# Fitting an antibody to the acidic face of diphthamide biosynthesis protein 3

An aspartate sits on a short stretch of helix near the N-terminus of diphthamide biosynthesis protein 3, at the end of a run of acidic residues. Beyond it lies a less charged patch built from phenylalanine, histidine, proline and leucine. Our binder, an antibody Fv, spans both surfaces.

The mammalian target: MVVFHDEVEIEDFQYDEDSETYFHPCLCGDNFSITKEDLENGEDVATCPSCSLIIKVIYDKDQFMCGETVPPPSINKELVQR

The starting Fv: VH: QVQLQESGPGLVKPSETLSLTCTVSGGSIISAAYWWGWIRQPPGKGLEWIGSISYSGTTLYNPSLKSRVTISVDTSKNQFSLKMNSMTAADTAVYYCARILMLEPGFFDGYPVRQVAYWGQGTLVTVSS VL: QSALTQPPSVSGAPGQRVAISCTGSSANIGAGNEVHWYQQLPRTAPKLLIYGNDKRKSGVPDRFSGSQSGTSASLVITGLQPEDEADYFCQSFDDSLDALVFGTGTKVTVL

Co-folded model of the target and the binder:
């Protein structure tokens, strides 16, 4: 049985665009973290690198997976014309 | 699943003290990010923040209520509580306990977050002579 | 005395657009403190709807949108549905009071 310290909704994390990582404060002074890629892959555990605590991340998995679908590049022949 | 449950008397006599407890389940009251708060709503009226407390006992109070409000926390029971003295009919309201997100700008240039993340179901307290 | 002012009520027919203003001051919204919006259905606790001025909580339809400018904020509901009939409250933080402050509340009626 995995024992989580807390369950935290993704809206309660702070997002760093440069690292594409979500952070939430840990009691130890560091942060729990989970990457955008991890969330897109269905992961829901954020870990603190400085201690053994883990938290469960509550989010809409379909929202993240759908947000990764990028419209295909334009096939407009005008863009290709020389 | 984190849940907040208010408990306490539904009826208080004028001039007496209200005492409510909120039990936190599915998560820990000991948190670096969440404070624990009380919010009330008189019937048919708006929301009023009463105060909040961190797991370590640091408090913030609504200035208009501060003189008669005490909020406390018991981390061993995963509970926090409200005591409000000198109740009057104007204090008749639904009382909610709440989990309040209190984030400081981390490594961003941002603003502090002060947001009600989760609400209890509420308990009606009537002040009647 | 609320620090944030909302209209007492707004109404619209199904499919219409309604907007709810939230007027604050330089001590709260104008200080850069974010605005959050809560929906309160009859006989229930409020629920987070919009956070951080303009971000929708997971599961909230995209017909709900929020914005902030100056000392004010706005919640817009497009394509109004019967289930949107509720009370709506804005909330911010007031630096001078050192306090969470709620708006006066707006009842949305679907005609």
């Amino acid at each position: 049985m995995v024992v989580f310290h807390d369950e935290v909704e993704i809206e309660d994390f702070q997002y760093d665009e440069d690292s594409e990582t979500y952070f939430h404060p840990c009691l130890c002074g560091d942060n729990f973290s989970i990457t955008k890629e991890d969330l897109e892959n269905g992961e829901d555990v954020a870990t603190c690198p400085s201690c053994s605590l883990i938290i469960k991340v509550i989010y809409d998995k379909d929202q993240f997976m759908c947000g990764e679908t990028v419209p295909p590049p334009s096939i407009n022949k005008e863009l290709v014309q020389r | 699943q984190v849940q907040l449950q208010e408990s306490g008397p539904g009826l208080v006599k004028p001039s007496e003290t209200l005492s409510l407890t909120c039990t936190v389940s599915g998560g820990s009251i000991i948190s670096a990010a969440y404070w624990w708060g009380w919010i009330r709503q008189p019937p048919g009226k708006g929301l009023e923040w009463i105060g909040s407390i961190s797991y370590s006992g640091t408090t913030l109070y609504n200035p208009s209520l501060k003189s008669r409000v005490t909020i406390s926390v018991d981390t061993s029971k995963n509970q926090f509580s409200l005591k409000m003295n000198s109740m009057t009919a104007a204090d008749t309201a639904v009382y909610y306990c709440a989990r309040i997100l209190m984030l400081e700008p981390g490594f961003f240039d941002g603003y502090p977050v002060r947001q009600v993340a989760y609400w209890g179901q509420g308990t009606l307290v009537t002040v009647s002579s | 005395q609320s620090a944030l002012t909302q209209p007492p009520s707004v109404s619209g027919a199904p499919g219409q657009r309604v907007a709810i203003s939230c007027t604050g001051s330089s001590a709260n919204i104008g200080a850069g403190n974010e605005v959050h919006w809560y929906q309160q259905l009859p006989r229930t606790a409020p629920k987070l709807l919009i956070y951080g001025n303009d971000k929708r909580k997971s599961g909230v339809p995209d017909r709900f949108s929020g914005s902030q400018s100056g000392t004010s904020a706005s919640l817009v509901i497009t394509g109004l549905q019967p289930e949107d009939e509720a009370d709506y409250f804005c909330q911010s933080f007031d630096d001078s009071l050192d306090a969470l402050v709620f708006g006066t509340g707006t009842k949305v009626t679907v005609l």

Numbering runs sequentially along each chain. All structures and binding outcomes here come from computation, and none has been measured.

At the outset, heavy CDR-H1 lies along the target's His5 and its His24 to Leu27 stretch, with heavy Tyr34 reaching that aspartate, Asp12. CDR-H3 meets target residues from Asp6 to Pro25, while the light chain covers Glu9 and Glu11. Each variant is made from the best design so far.

## Heavy I30L

The I30L variant should bind the target more tightly than the starting design, according to the model. In CDR-H1, heavy Ile30 rests against target Leu27 and hydrogen bonds through its backbone to His5. Leucine keeps the bond and gives up the Leu27 contact, while heavy Ser28 settles against His5. Moving the side chain's branch away from the backbone may let the loop sit more comfortably. I30L is carried forward.

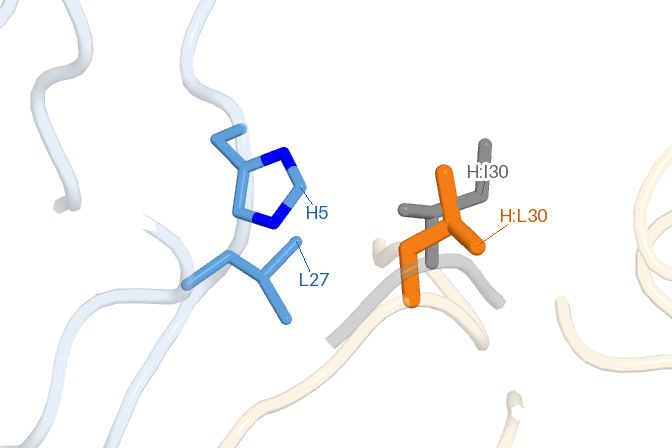
Heavy I30L beside target His5 and Leu27, with the old side chain gray, the new one orange and the target's residues blue. Each close-up shows one of several predicted models, with close polar atoms joined by dashes; the text goes by what most predictions agree on, which may be fewer bonds.

## Heavy G27Y/light R56L

For the G27Y/R56L variant, the predicted affinity declines. Heavy Gly27 only grazes target His5 and Asp6. Tyrosine leans on Asp6, but the pose shifts, heavy Gln1 loses its backbone bond to Glu7, and heavy Ser28 and Leu30 let go of His5. Light position 56, in CDR-L2, has no lasting contact either way. Crowding by the ring is plausible, though the replacements are not tested separately. Neither is kept.

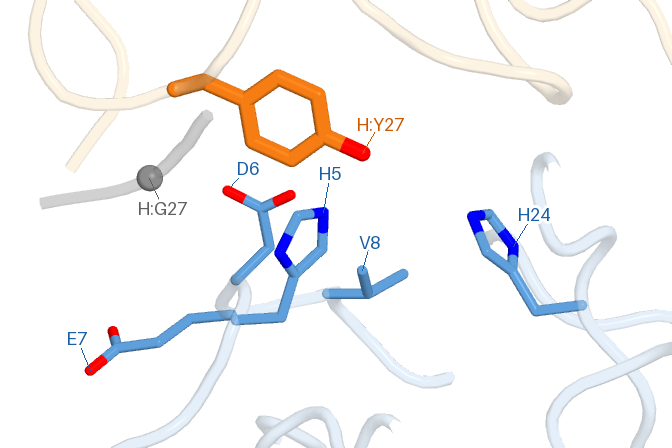
Heavy G27Y with target His5, Asp6, Glu7, Val8 and His24.

## Heavy F107T

Judged against the best design so far, the F107T variant's modelled hold is neither firmer nor looser. Heavy Phe107, in CDR-H3, touches target Phe23 in the starting design but has no stable partner once Leu30 is in place. Threonine finds none either, so there seems little to lose. Phenylalanine stays for now.

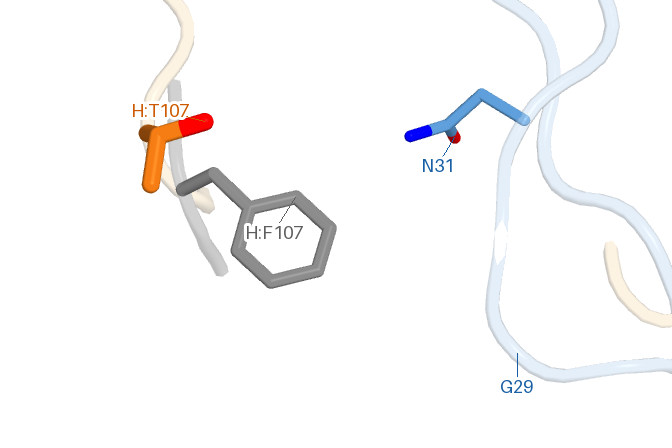
Heavy F107T near target Gly29 and Asn31.

## Heavy F108H

The F108H replacement is predicted to be roughly neutral for affinity. Heavy Phe108 lies against target Gln14 and Phe23, whereas the more polar histidine makes no consistent contact. The pose shifts and neighbouring heavy Phe107 takes over both partners, which may explain the tie. The replacement is not adopted.

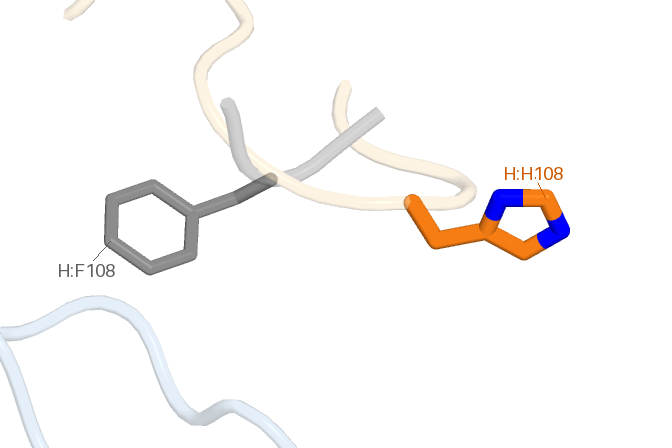
Heavy F108H, with the old binder laid onto the new pose and no target residue close enough to draw.

## Heavy F108Q

The F108Q variant is expected to bind about as well as the best design so far. Glutamine trades target Gln14 and Phe23 for contact with Tyr15 and Asp16, hydrogen bonding to the latter. Heavy Phe107 again covers Phe23. This part of CDR-H3 appears to have several equivalent arrangements, and Phe108 remains.

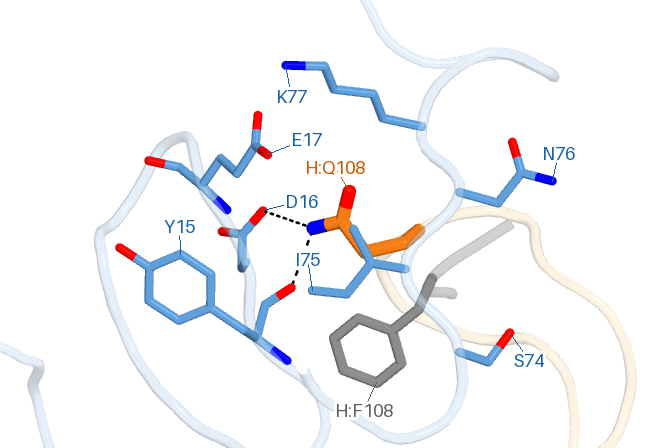
Heavy F108Q near target Tyr15, Asp16, Glu17 and Ser74 to Lys77.

## Heavy S28N/F107L

For the S28N/F107L variant, the computed affinity improves. Heavy Ser28 simply rests on target His5. Asparagine, whose amide can both donate and accept hydrogen bonds, keeps that contact and bonds to the histidine's side chain and backbone. Its own backbone also bonds to Asp6. Heavy Leu107 merely brushes target Asn31. The contacts point toward Asn28, but no variant isolates it, and both replacements are carried forward.

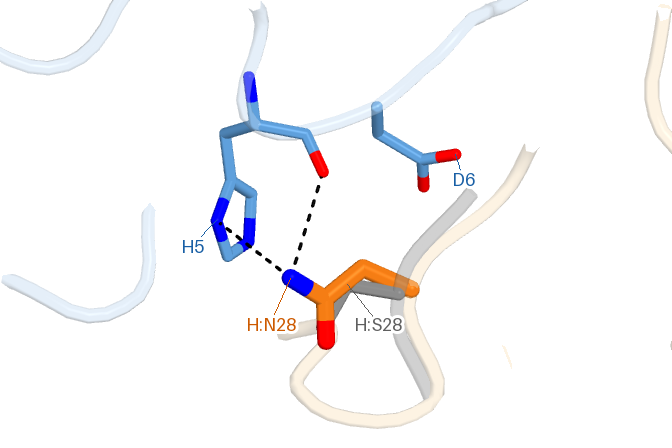
Heavy S28N with target His5 and Asp6.

## Heavy L101R

Judged against the best design so far, the L101R variant's predicted hold is far looser. Heavy Leu101, in CDR-H3, sits against target Asp12. Arginine adds a salt bridge there, and light Lys57 gains one to Glu11, but the pose moves. Heavy Arg99 leaves Asp6 and the Glu7 backbone for Asp12, and heavy Leu103 comes off Pro25. The new charge pairs apparently cannot repay that disruption, so leucine stays.

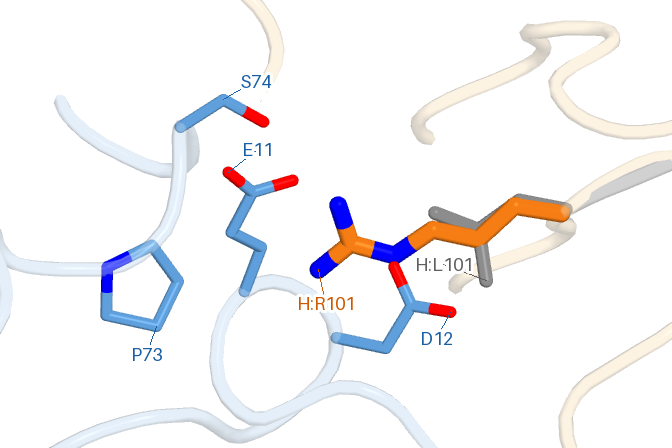
Heavy L101R with target Glu11, Asp12, Pro73 and Ser74.

## Heavy Y55H

The Y55H replacement sharply reduces predicted affinity. Heavy Tyr55, in CDR-H2, lays its ring on target Leu27, and the smaller, more polar histidine fails to hold that contact. The pose shifts, and heavy Arg99 again loses Asp6 and Glu7. The tyrosine probably helps position the whole Fv, and it is retained.

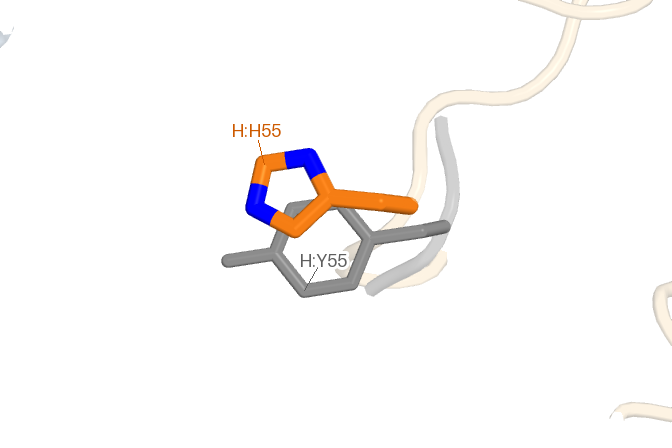
Heavy Y55H, with the old binder laid onto the new pose and no target residue close enough to draw.

## Light Y51T

The Y51T variant should, by the model's estimate, bind much less tightly than the best design so far. Light Tyr51 is a framework residue, yet it presses against target Glu11. Threonine seems too short to do so, and heavy Arg99 also loses its bond to the Glu7 backbone. The ring may brace the interface across both chains. Tyrosine stays.

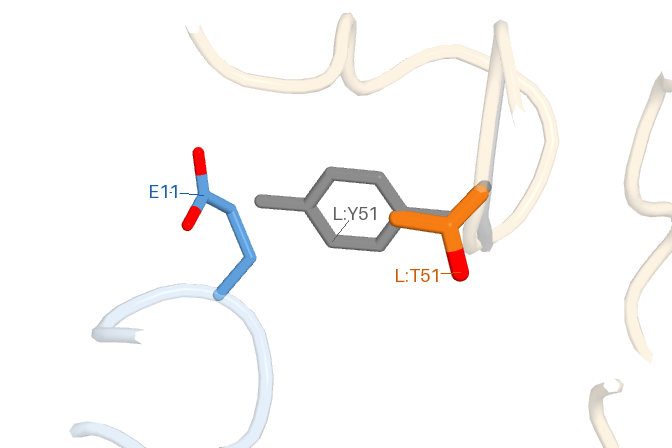
Light Y51T beside target Glu11.

## Heavy R99T

For the R99T variant, the predicted affinity falls steeply. From the base of CDR-H3, heavy Arg99 forms a salt bridge with target Asp6 and a hydrogen bond to the Glu7 backbone. Threonine has neither the charge nor the length for that job, and the model finds no reliable placement for the complex. The variant is dropped.

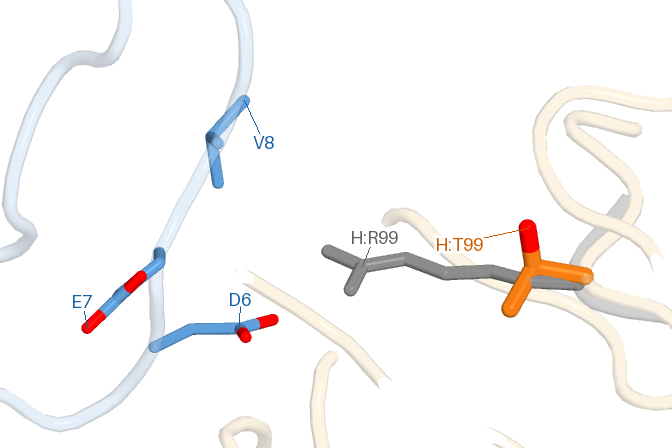
Heavy R99T laid onto the earlier design's pose, with target Asp6, Glu7 and Val8.

## Heavy R99V

Judged against the best design so far, the R99V variant's computed hold is much looser. Valine is about the size of threonine but nonpolar, and it too leaves the binding pose uncertain. With both short side chains faring alike, arginine's reach and charge toward target Asp6 and Glu7 look like the missing ingredients. Arg99 remains.

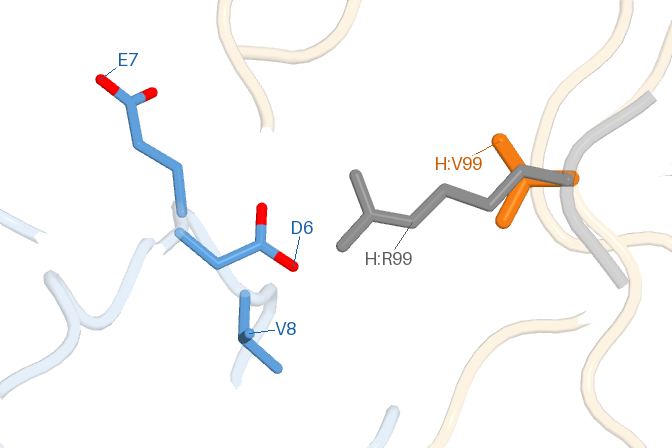
Heavy R99V laid onto the earlier design's pose, with target Asp6, Glu7 and Val8.

## Heavy P105Q

The P105Q replacement leaves predicted affinity essentially unchanged. Heavy Pro105, in CDR-H3, skims target Gln14, and glutamine only skims Arg82. Heavy Asn28 gains some contact with Asp6, to no evident benefit. Position 105 seems peripheral, and proline is kept.

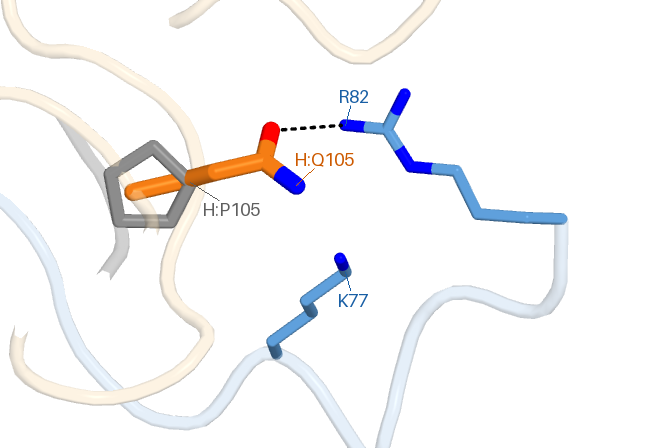
Heavy P105Q near target Lys77 and Arg82.

## Heavy N28Y/L30T

The N28Y/L30T variant is expected to bind far less tightly than the best design so far. Heavy Tyr28 still touches target His5 but makes none of asparagine's hydrogen bonds to His5 and Asp6. Heavy Thr30 keeps the backbone bond to His5 and touches Leu27, as isoleucine did. The lost bonds are a likely cause, although threonine may share the blame. Both replacements are discarded.

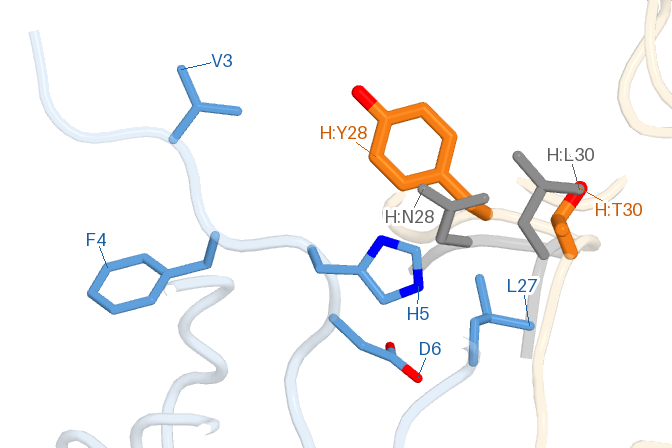
Heavy N28Y/L30T with target Val3, Phe4, His5, Asp6 and Leu27.

## Heavy L30Q

For the L30Q variant, the modelled affinity holds steady. Glutamine makes the same backbone bond to target His5 as leucine, so heavy position 30 apparently need not be hydrophobic. Both lack the branch next to the backbone found in isoleucine and threonine, which may be the more relevant feature. Leucine stays.

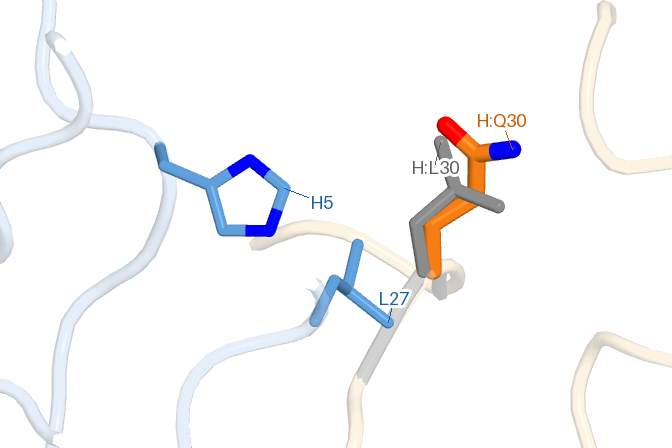
Heavy L30Q with target His5 and Leu27.

## Heavy Y34N

Judged against the best design so far, the Y34N variant's predicted hold is far weaker. Heavy Tyr34, in CDR-H1, fits against target Val8, Asp12 and His24 and hydrogen bonds to Asp12. With asparagine, no trustworthy pose emerges. A small amide presumably cannot both fill that space and reach the aspartate, so tyrosine is retained.

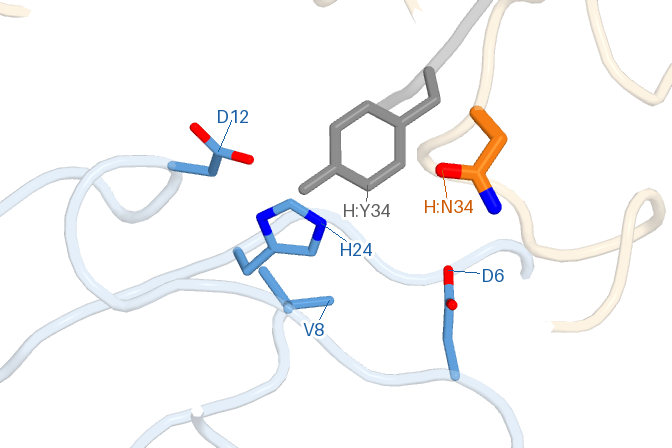
Heavy Y34N laid onto the earlier design's pose, with target Asp6, Val8, Asp12 and His24.

## Heavy Q115R

The Q115R replacement enhances predicted affinity. Heavy Gln115, late in CDR-H3, only just reaches target Asp12. The longer, positively charged arginine forms a salt bridge with it and hydrogen bonds to the Glu11 backbone. Arginine at heavy 101 pairs with the same aspartate, but the difference seems to be that this one does so without displacing established contacts. Q115R is carried forward.

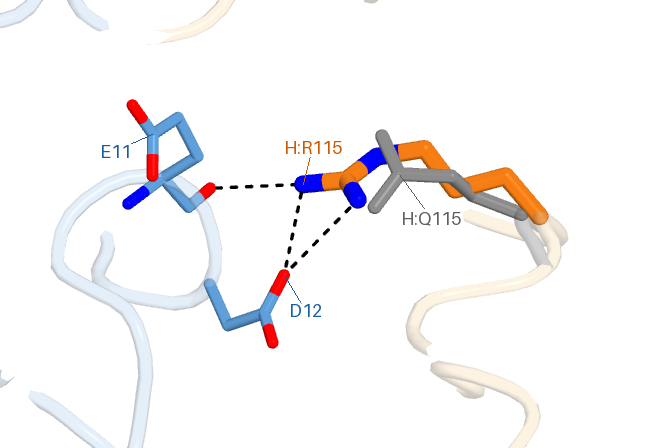
Heavy Q115R with target Glu11 and Asp12.

## Heavy D109Y/A117L

The D109Y/A117L variant is predicted to bind much less tightly than the best design so far. In CDR-H3, heavy Asp109 has no regular partner and heavy Ala117 just grazes target Asp12. Tyr109 now meets target Gln14, and Leu117 meets Glu9. The pose shifts, bringing hydrogen bonds from heavy Tyr118 to Glu9 and from light Ser58 to Glu11. These added contacts do not explain the decline, and neither replacement can be singled out. Neither is kept.

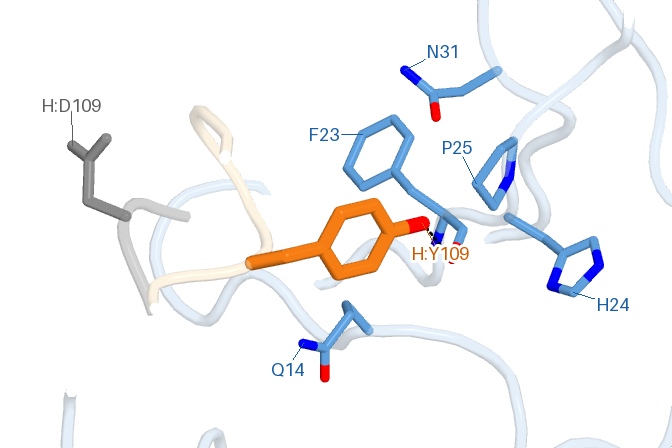
Heavy D109Y with target Gln14, Phe23, His24, Pro25 and Asn31.

## The resulting design

The best design overall carries heavy S28N/I30L/F107L/Q115R and an unchanged light chain. It is predicted to bind far better than the starting Fv, with a confidently modelled interface.

Its sequence: VH: QVQLQESGPGLVKPSETLSLTCTVSGGNILSAAYWWGWIRQPPGKGLEWIGSISYSGTTLYNPSLKSRVTISVDTSKNQFSLKMNSMTAADTAVYYCARILMLEPGLFDGYPVRRVAYWGQGTLVTVSS VL: QSALTQPPSVSGAPGQRVAISCTGSSANIGAGNEVHWYQQLPRTAPKLLIYGNDKRKSGVPDRFSGSQSGTSASLVITGLQPEDEADYFCQSFDDSLDALVFGTGTKVTVL

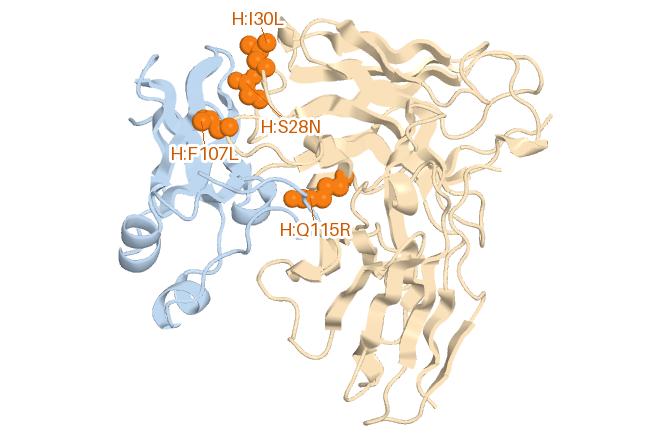
The final complex, with the target pale blue, the binder pale orange and side chains that differ from the start as orange spheres.

## What this target wants

The predictions favor long, positive side chains where they can meet the acidic stretch without moving the Fv: heavy Arg99 for target Asp6 and Glu7, and heavy Arg115 for Glu11 and Asp12. They also favor tyrosines at heavy 34 against Val8, Asp12 and His24, at heavy 55 against Leu27, and at light 51 against Glu11.

Near target His5, the preferred arrangement is a compact hydrogen-bonding residue such as asparagine at heavy 28, with leucine or glutamine at heavy 30. Heavy 105, 107 and 108 tolerate the polar replacements tried.

The models argue against shortening Arg99, shrinking those tyrosines or putting arginine in place of heavy Leu101. Bulky additions at heavy 27, 28, 109 and 117 also deserve caution, though each is seen only alongside another replacement. On this target, a new contact appears most useful when the existing ones stay in place.